Designing a minibinder against the methyltransferase TrmO

The surface covered by the binder is a patch of strands and loops, with a little helix, that mixes nonpolar and charged side chains. It belongs to the target, tRNA (N6-threonylcarbamoyladenosine(37)-N6)-methyltransferase TrmO from Betaproteobacteria. All structures and binding outcomes here come from computation, not measurement.

Target sequence: MNTPDLNDAFTLRPIGRVRTPWRQLQDCPRGVRGLGEPAWLEIDPAFEDALLGIEQASHLHVLYWLHQAPRQTLRRPTPHDGVLRGVFATRSPQRPNPIGMAVAQRLRREGARLLVSGLDCLDGTPLIDIKPYLPQADCVPGATLAWQPAPVPVPAPAP

Starting binder, 65 residues: MEDEKEKEEKLKKILKFLGIKFKFKYENGELILYLFAKDKEDLKIAEAFADFLSNYADEVKIIRI

Predicted complex (target, then binder):
Amino acid sequence: MNTPDLNDAFTLRPIGRVRTPWRQLQDCPRGVRGLGEPAWLEIDPAFEDALLGIEQASHLHVLYWLHQAPRQTLRRPTPHDGVLRGVFATRSPQRPNPIGMAVAQRLRREGARLLVSGLDCLDGTPLIDIKPYLPQADCVPGATLAWQPAPVPVPAPAP
Amino acid sequence: MEDEKEKEEKLKKILKFLGIKFKFKYENGELILYLFAKDKEDLKIAEAFADFLSNYADEVKIIRI
């Protein structure tokens, strides 16, 4: 299908799955890097050739499918402040296409498996795609999001 | 006591998942985690996860072997 109609479905092929120690501890990733959790990205052997050269990237964009998330939600209260927002203005896993994304550090390759840091998703999560993080193109230091709290935590007050 | 046992069990699971040789030691009521890195790759992994592992152990020590 060269020019998809918006009413048409199209097929994504999972390229593998995520393996994590957290089978029951977390349902959905937050989509925020820096959590430090270990995960293996298990690439289907059919796609292993696509890993040629992956060791040259220290960090990867990881795209995965949040297969348990509801797909009919268009608006919901944001957990931090309770304000109703459209799901596209948030990182909610509840959205028409529950694609999770994270920037992960690549730490080891074992054949068709990549050990990464920075994913927070369920064991067995389908992997959609991986791409190298491009430091010159992907960093946007001036970006803002008006409803986000201050980026630096305030020290705890004295008791 | 239950919190320490739960932390130790989670820690063992994570360390086996990472495939790094490790030992626990209790000193003065503190859980000391030793990570044994046999090469630069092990060292990189140990360093990348040391902060995360400190949620489950009171000290994390990396030993090059």
């Amino acid at each position: 299908m060269n020019t998809p109609d918006l009413n048409d479905a199209f097929t994504l092929r999972p390229i593998g799955r995520v393996r994590t120690p957290w089978r029951q501890l977390q349902d959905c990733p937050r989509g925020v890097r820096g959590l430090g959790e270990p995960a293996w990205l298990e690439i289907d052997p059919a796609f292993e050739d696509a890993l040629l050269g992956i060791e040259q990237a220290s960090h990867l964009h990881v795209l995965y499918w949040l297969h348990q998330a509801p797909r009919q939600t268009l608006r919901r209260p944001t957990p931090h402040d309770g304000v109703l927002r459209g799901v596209f203005a948030t990182r909610s896993p509840q959205r028409p296409n529950p694609i999770g994304m994270a920037v992960a550090q690549r730490l080891r390759r074992e054949g068709a498996r990549l050990l990464v840091s920075g994913l927070d998703c369920l064991d067995g999560t389908p992997l959609i795609d991986i791409k190298p993080y491009l430091p010159q193109a992907d960093c946007v230091p001036g970006a803002t999001l008006a409803w986000q709290p201050a980026p630096v935590p305030v020290p705890a007050p004295a008791p | 006591m239950e919190d320490e046992k739960e932390k130790e069990e989670k820690l063992k699971k994570i360390l086996k998942f990472l495939g790094i040789k490790f030992k626990f030691k209790y000193e003065n009521g503190e859980l000391i985690l030793y990570l044994f890195a046999k090469d630069k790759e092990d060292l990189k992994i140990a360093e990348a996860f040391a902060d995360f592992l400190s949620n489950y152990a009171d000290e994390v020590k990396i030993i090059r072997i």

The starting binder has no reliably modelled position on the target. Each variant is made from, and compared with, the best design so far, called the working design.

What happens when the binder receives F17G in its first helix and F49L in its second?

Prediction: Affinity is about the same. One aromatic ring is removed and another becomes a smaller aliphatic group, but neither design settles convincingly on the target, so there are no contacts to compare. The starting binder remains the working design.

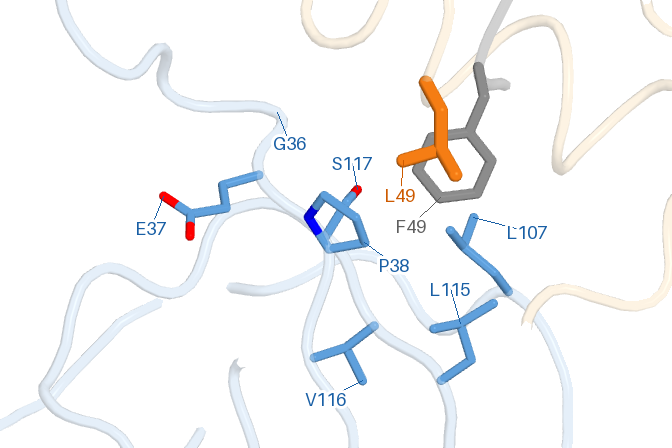
F49L is shown with target residues including P38, L107 and L115, with the old side chain gray, the new one orange and the target's residues blue. Here and below, any dashes link polar atoms that lie close in one sampled model; a bond that most other predictions lack is treated as absent in the text.

How does the binder fare with F52Y and Y56F, which add one hydroxyl to the second helix and remove another?

Prediction: The modelled interface improves. A well-defined pose appears, in which Y52 hydrogen-bonds to target W22 and lies against target V32, G36, E37 and P38, while F56 rests on target P29. Tyrosine may suit a site that offers a polar partner, and phenylalanine the nonpolar proline ring, though their contributions cannot be separated. Both changes are carried forward.

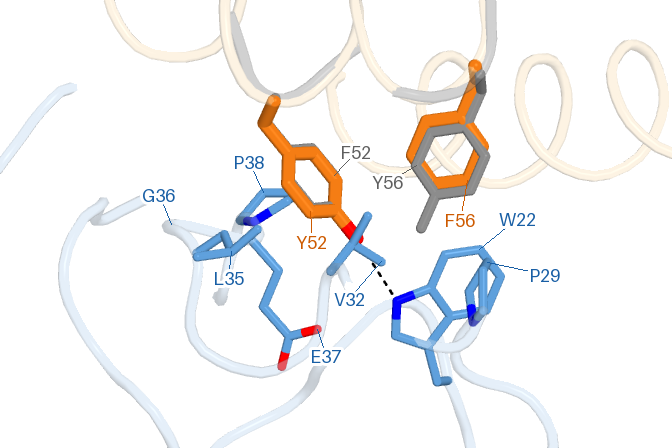
F52Y and Y56F are shown with target W22, P29, V32 and L35 through P38.

What does I14L do in the binder's first helix?

Prediction: The variant is about as likely to bind, by the model. Isoleucine touches target W22 and P38, and leucine keeps these while also reaching P21. The two equally sized nonpolar side chains seem to serve alike, and I14 stays.

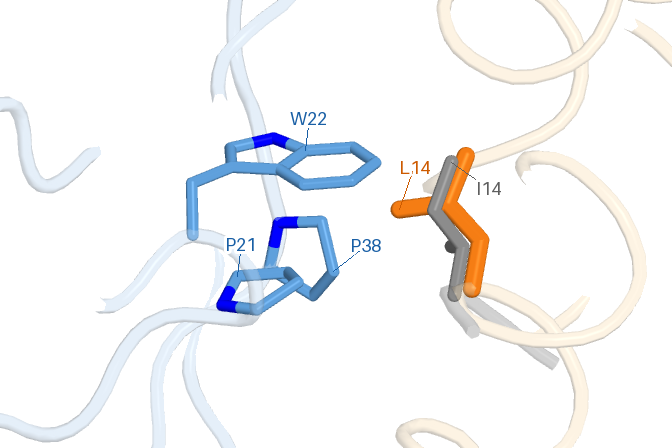
I14L is shown with target P21, W22 and P38.

What follows from K13R in the first helix together with A48V in the second?

Prediction: Affinity is higher. Like the lysine before it, R13 hydrogen-bonds to the backbone of target P21 and leans on target W22. V48 meets target L107, as alanine did. Arginine's flat end may fit tryptophan better, or valine may fill more space beside leucine, but the unchanged partners do not settle this. Both enter the working design.

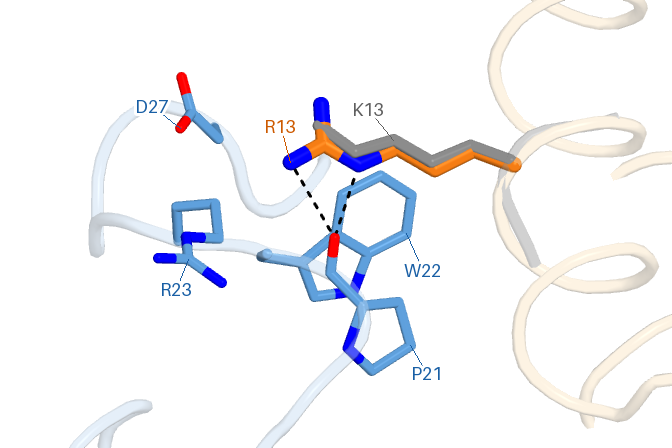
K13R is shown with target P21, W22, R23 and D27.

How does the binder respond to L18F in the first helix with N55L in the second?

Prediction: The effect is negative. F18 keeps leucine's contacts with target P38 and L115 and adds P21, A39 and W40, but loses the backbone hydrogen bond to target R108. L55 touches target G31 as well as asparagine's partner, V32. Meanwhile binder K10 and R13 stop packing against target W22, and K10 leaves target P29. The new contacts may come at the cost of shifting the first helix, and neither change is kept.

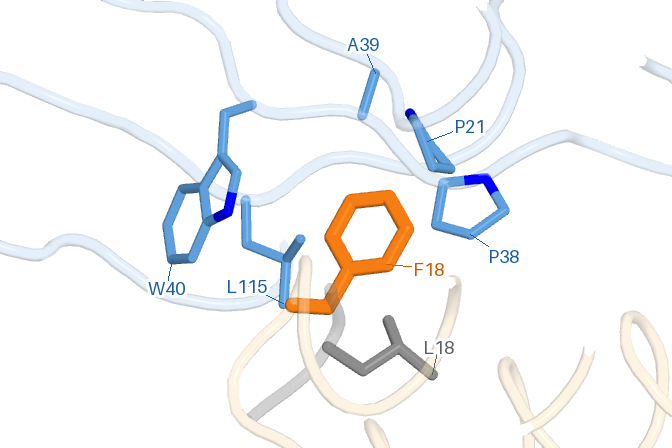
L18F is shown with target P21, P38, A39, W40 and L115.

What comes of D42S and N55Y, both in the second helix?

Prediction: Affinity is essentially level. Uncharged serine gives up aspartate's salt bridge and only grazes target R108, while Y55 extends from target V32 to P29 and G31. Binder I14 loses target P38, Y52 loses target G36, and binder K38 moves away from the like charge of R108. Gains and losses may cancel, and the working design stands.

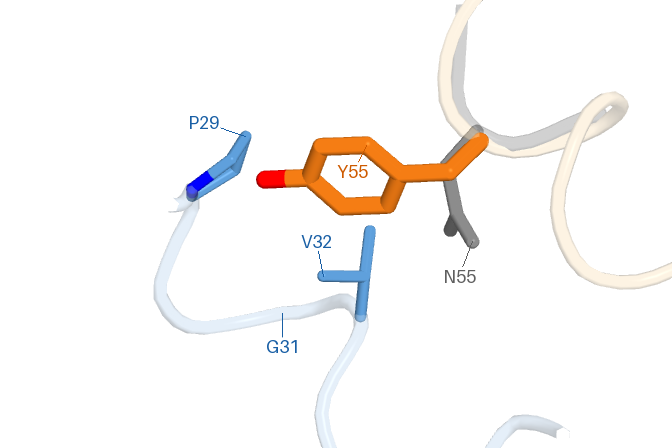
N55Y is shown with target P29, G31 and V32.

What is the effect of V48L, which adds a carbon to a side chain in the second helix?

Prediction: The modelled interface deteriorates sharply. Leucine still touches target L107, but binder I14, L18 and Y52 lose their contacts with target P38, L115 and G36, respectively. There appears to be room for alanine or valine, whereas the longer leucine may prop the binder away from the surface. V48 is retained.

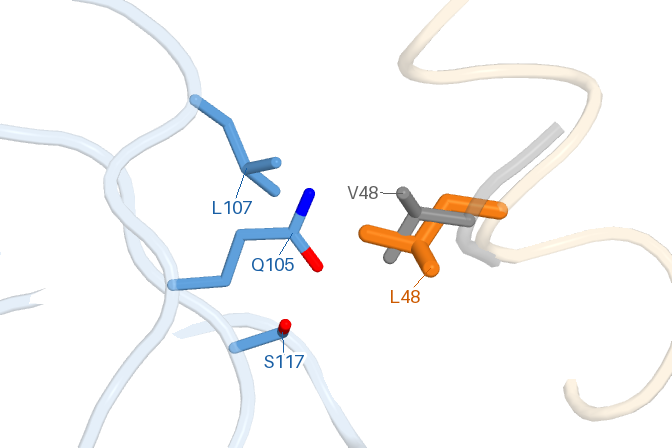
V48L is shown with target Q105, L107 and S117.

What happens with I45E, which puts an acid on the second helix?

Prediction: The variant is far less likely to bind, by the model. I45 lies against target R108 and L115, and with glutamate the binder no longer finds a dependable pose. Although an acid could pair with arginine, this spot probably needs a nonpolar group to cover L115 and the hydrocarbon stem of R108. I45 stays.

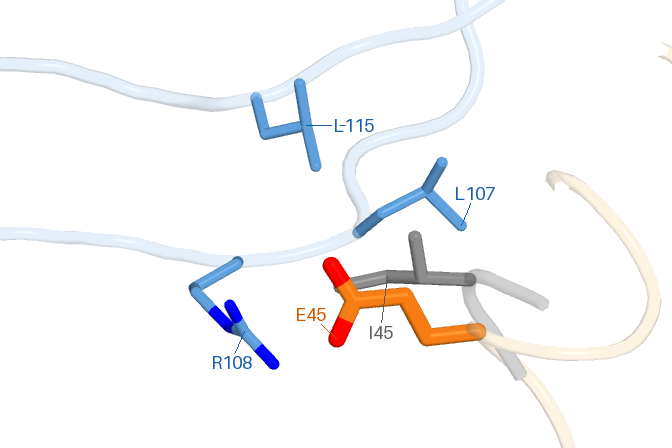
I45E is shown with target L107, R108 and L115, with the variant laid onto the earlier design's pose.

What does F49Y do in the second helix?

Prediction: The change is computed to be unfavorable. Tyrosine keeps phenylalanine's contacts with target P38, L107 and S117 and adds E37, but its hydroxyl gains no hydrogen bond. Binder Y52 loses its bond to target W22, and binder I14 and E41 stop packing against target P38 and R108, respectively. The hydroxyl may crowd a snug site, and F49 remains.

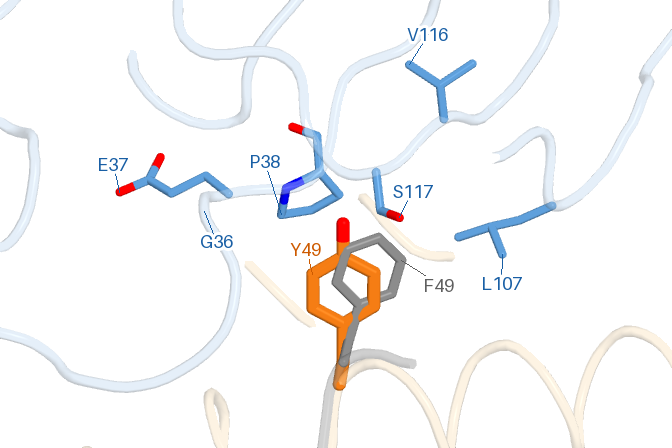
F49Y is shown with target G36, E37, P38, L107, V116 and S117.

How do E2W and I20L, both in binder loops, affect the design?

Prediction: The effect is positive. E2 has no lasting contact, whereas W2 rests on target P29, a pairing that suits a broad aromatic ring. Binder position 20 has no consistent target partner with either residue. The new contact is a plausible cause, but an effect of L20 on the fold cannot be excluded. Both changes are adopted.

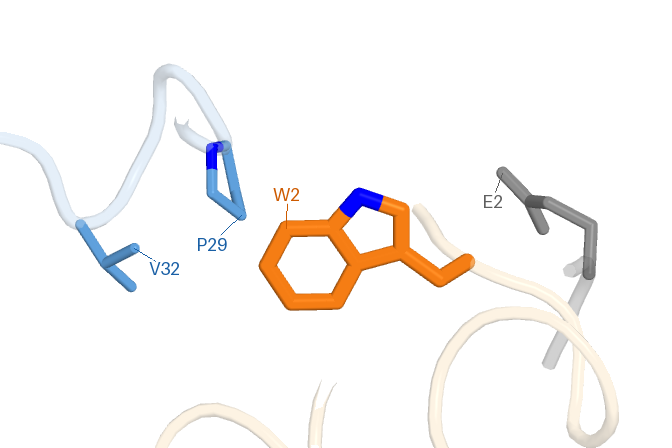
E2W is shown with target P29 and V32, with the old binder laid onto the new pose.

What does L18F do alone, in the first helix of this working design?

Prediction: Affinity is much lower. Phenylalanine holds on to target P38 but loses both target L115 and the backbone hydrogen bond to target R108. Binder K10 also leaves target P29, and F56 leaves target V32. That hydrogen bond disappears in both variants containing F18, suggesting that the ring keeps the backbone from sitting as it does with leucine. L18 is kept.

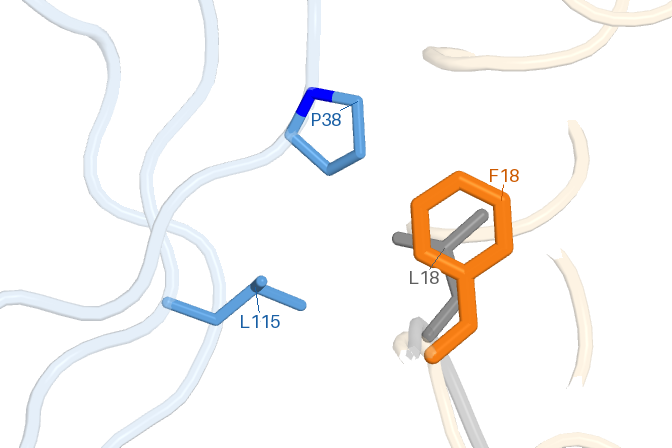
L18F is shown with target P38 and L115.

How does the binder fare with K44Y in the second helix?

Prediction: The change is computed to be strongly unfavorable. Tyrosine touches target L107, as lysine does, and adds a hydrogen bond to target Q105. These contacts do not explain the decline, and show that an extra hydrogen bond need not raise predicted affinity. K44 stays.

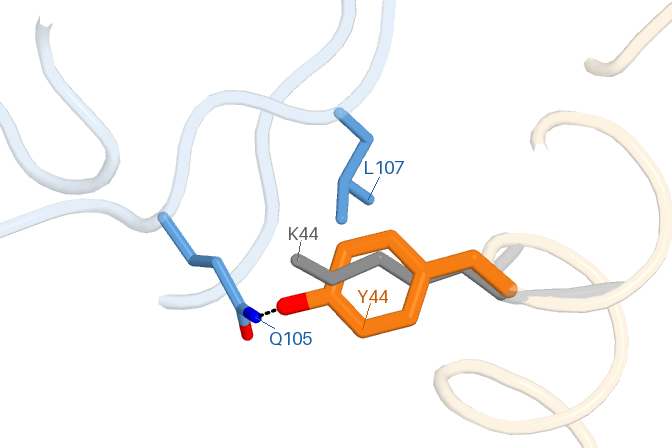
K44Y is shown with target Q105 and L107.

What results from F24I in the binder's first strand with A46G in its second helix?

Prediction: The effect is neutral. Neither position has a persistent target contact before or after, which may be why the smaller residues are tolerated. Neither is carried forward.

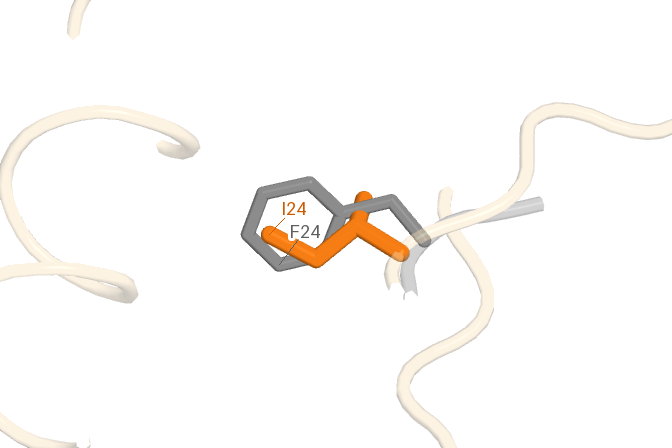
F24I is shown, with no target residue close enough to draw.

What happens when R13D in the first helix and E41K in the second each reverse a charge?

Prediction: By the model, the variant is much less likely to bind. R13 engages the backbone of target P21 and the ring of target W22, while E41 lies against target R108 and forms a salt bridge with it. After the changes, no reliable pose remains. Aspartate cannot donate arginine's hydrogen bond, and lysine would repel R108, so either could be responsible. Both are discarded.

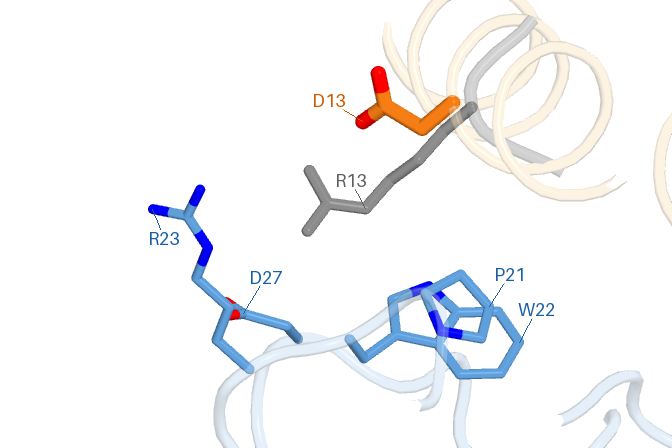
R13D is shown with target P21, W22, R23 and D27.

What does L35V do in the binder's second strand?

Prediction: The modelled interface improves. Neither leucine nor valine is in regular contact with the target, so contacts offer no explanation. Valine generally favors strands and may steady the binder's fold. The change joins the working design.

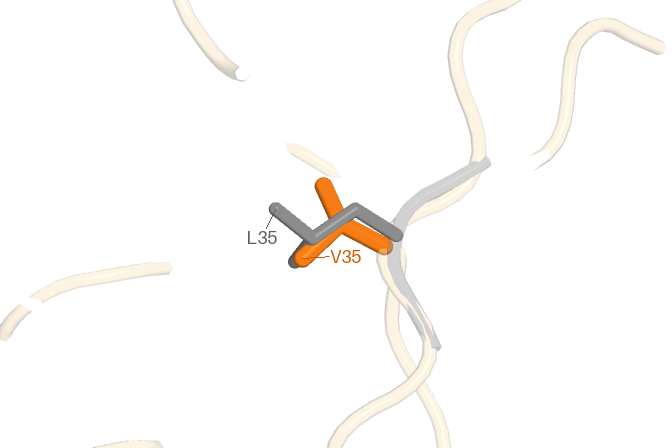
L35V is shown, with no target residue near enough to draw.

What is the effect of S54L in the second helix?

Prediction: Affinity is little changed. Neither serine nor leucine makes a sustained target contact, so the added nonpolar surface apparently finds nothing there to cover. S54 remains.

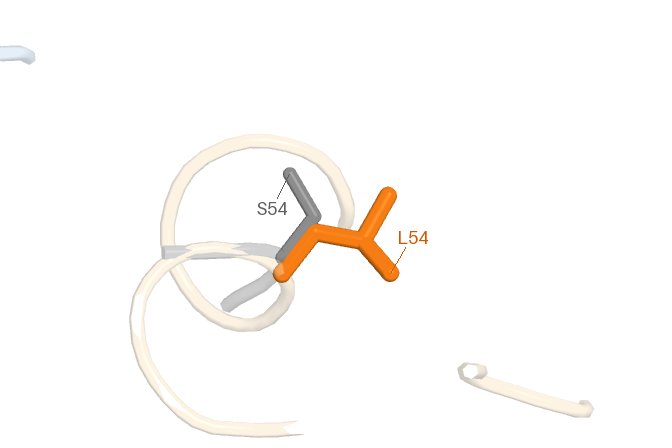
S54L is shown, with no target residue close enough to draw.

The best design overall carries E2W, K13R, I20L, L35V, A48V, F52Y and Y56F. It has a confidently modelled interface and is predicted to bind far better than the starting binder.

Final binder: MWDEKEKEEKLKRILKFLGLKFKFKYENGELILYVFAKDKEDLKIAEVFADYLSNFADEVKIIRI

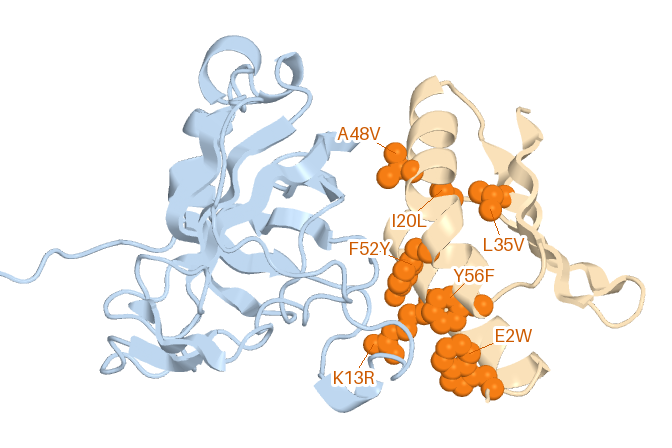
The whole final complex is shown, with the target pale blue, the binder pale orange and the side chains that differ from the start as orange spheres.

On this target, the predictions favor closely fitted nonpolar side chains over target P38, L107 and L115: leucine at binder position 18, isoleucine at 45, valine at 48 and phenylalanine at 49. Along the target's loops, the favored design uses aromatic rings, with Y52 hydrogen-bonding to target W22, W2 and F56 on target P29, and F17 spanning target R19 to P21 and P38 to W40. Binder I14 adds nonpolar cover on W22, where leucine does about as well.

The predictions also favor complementary charges. In the final model, binder R13 bonds to the backbone of target P21 and forms a salt bridge with target D27, despite the nearby R23. Binder E41 and D42 pair with target R108, although D42 can be replaced without predicted cost alongside N55Y. The computed results argue against extra bulk at binder positions 18, 48 and 49, tyrosine at 44, an acid at 45, and reversing the charges at 13 and 41 together.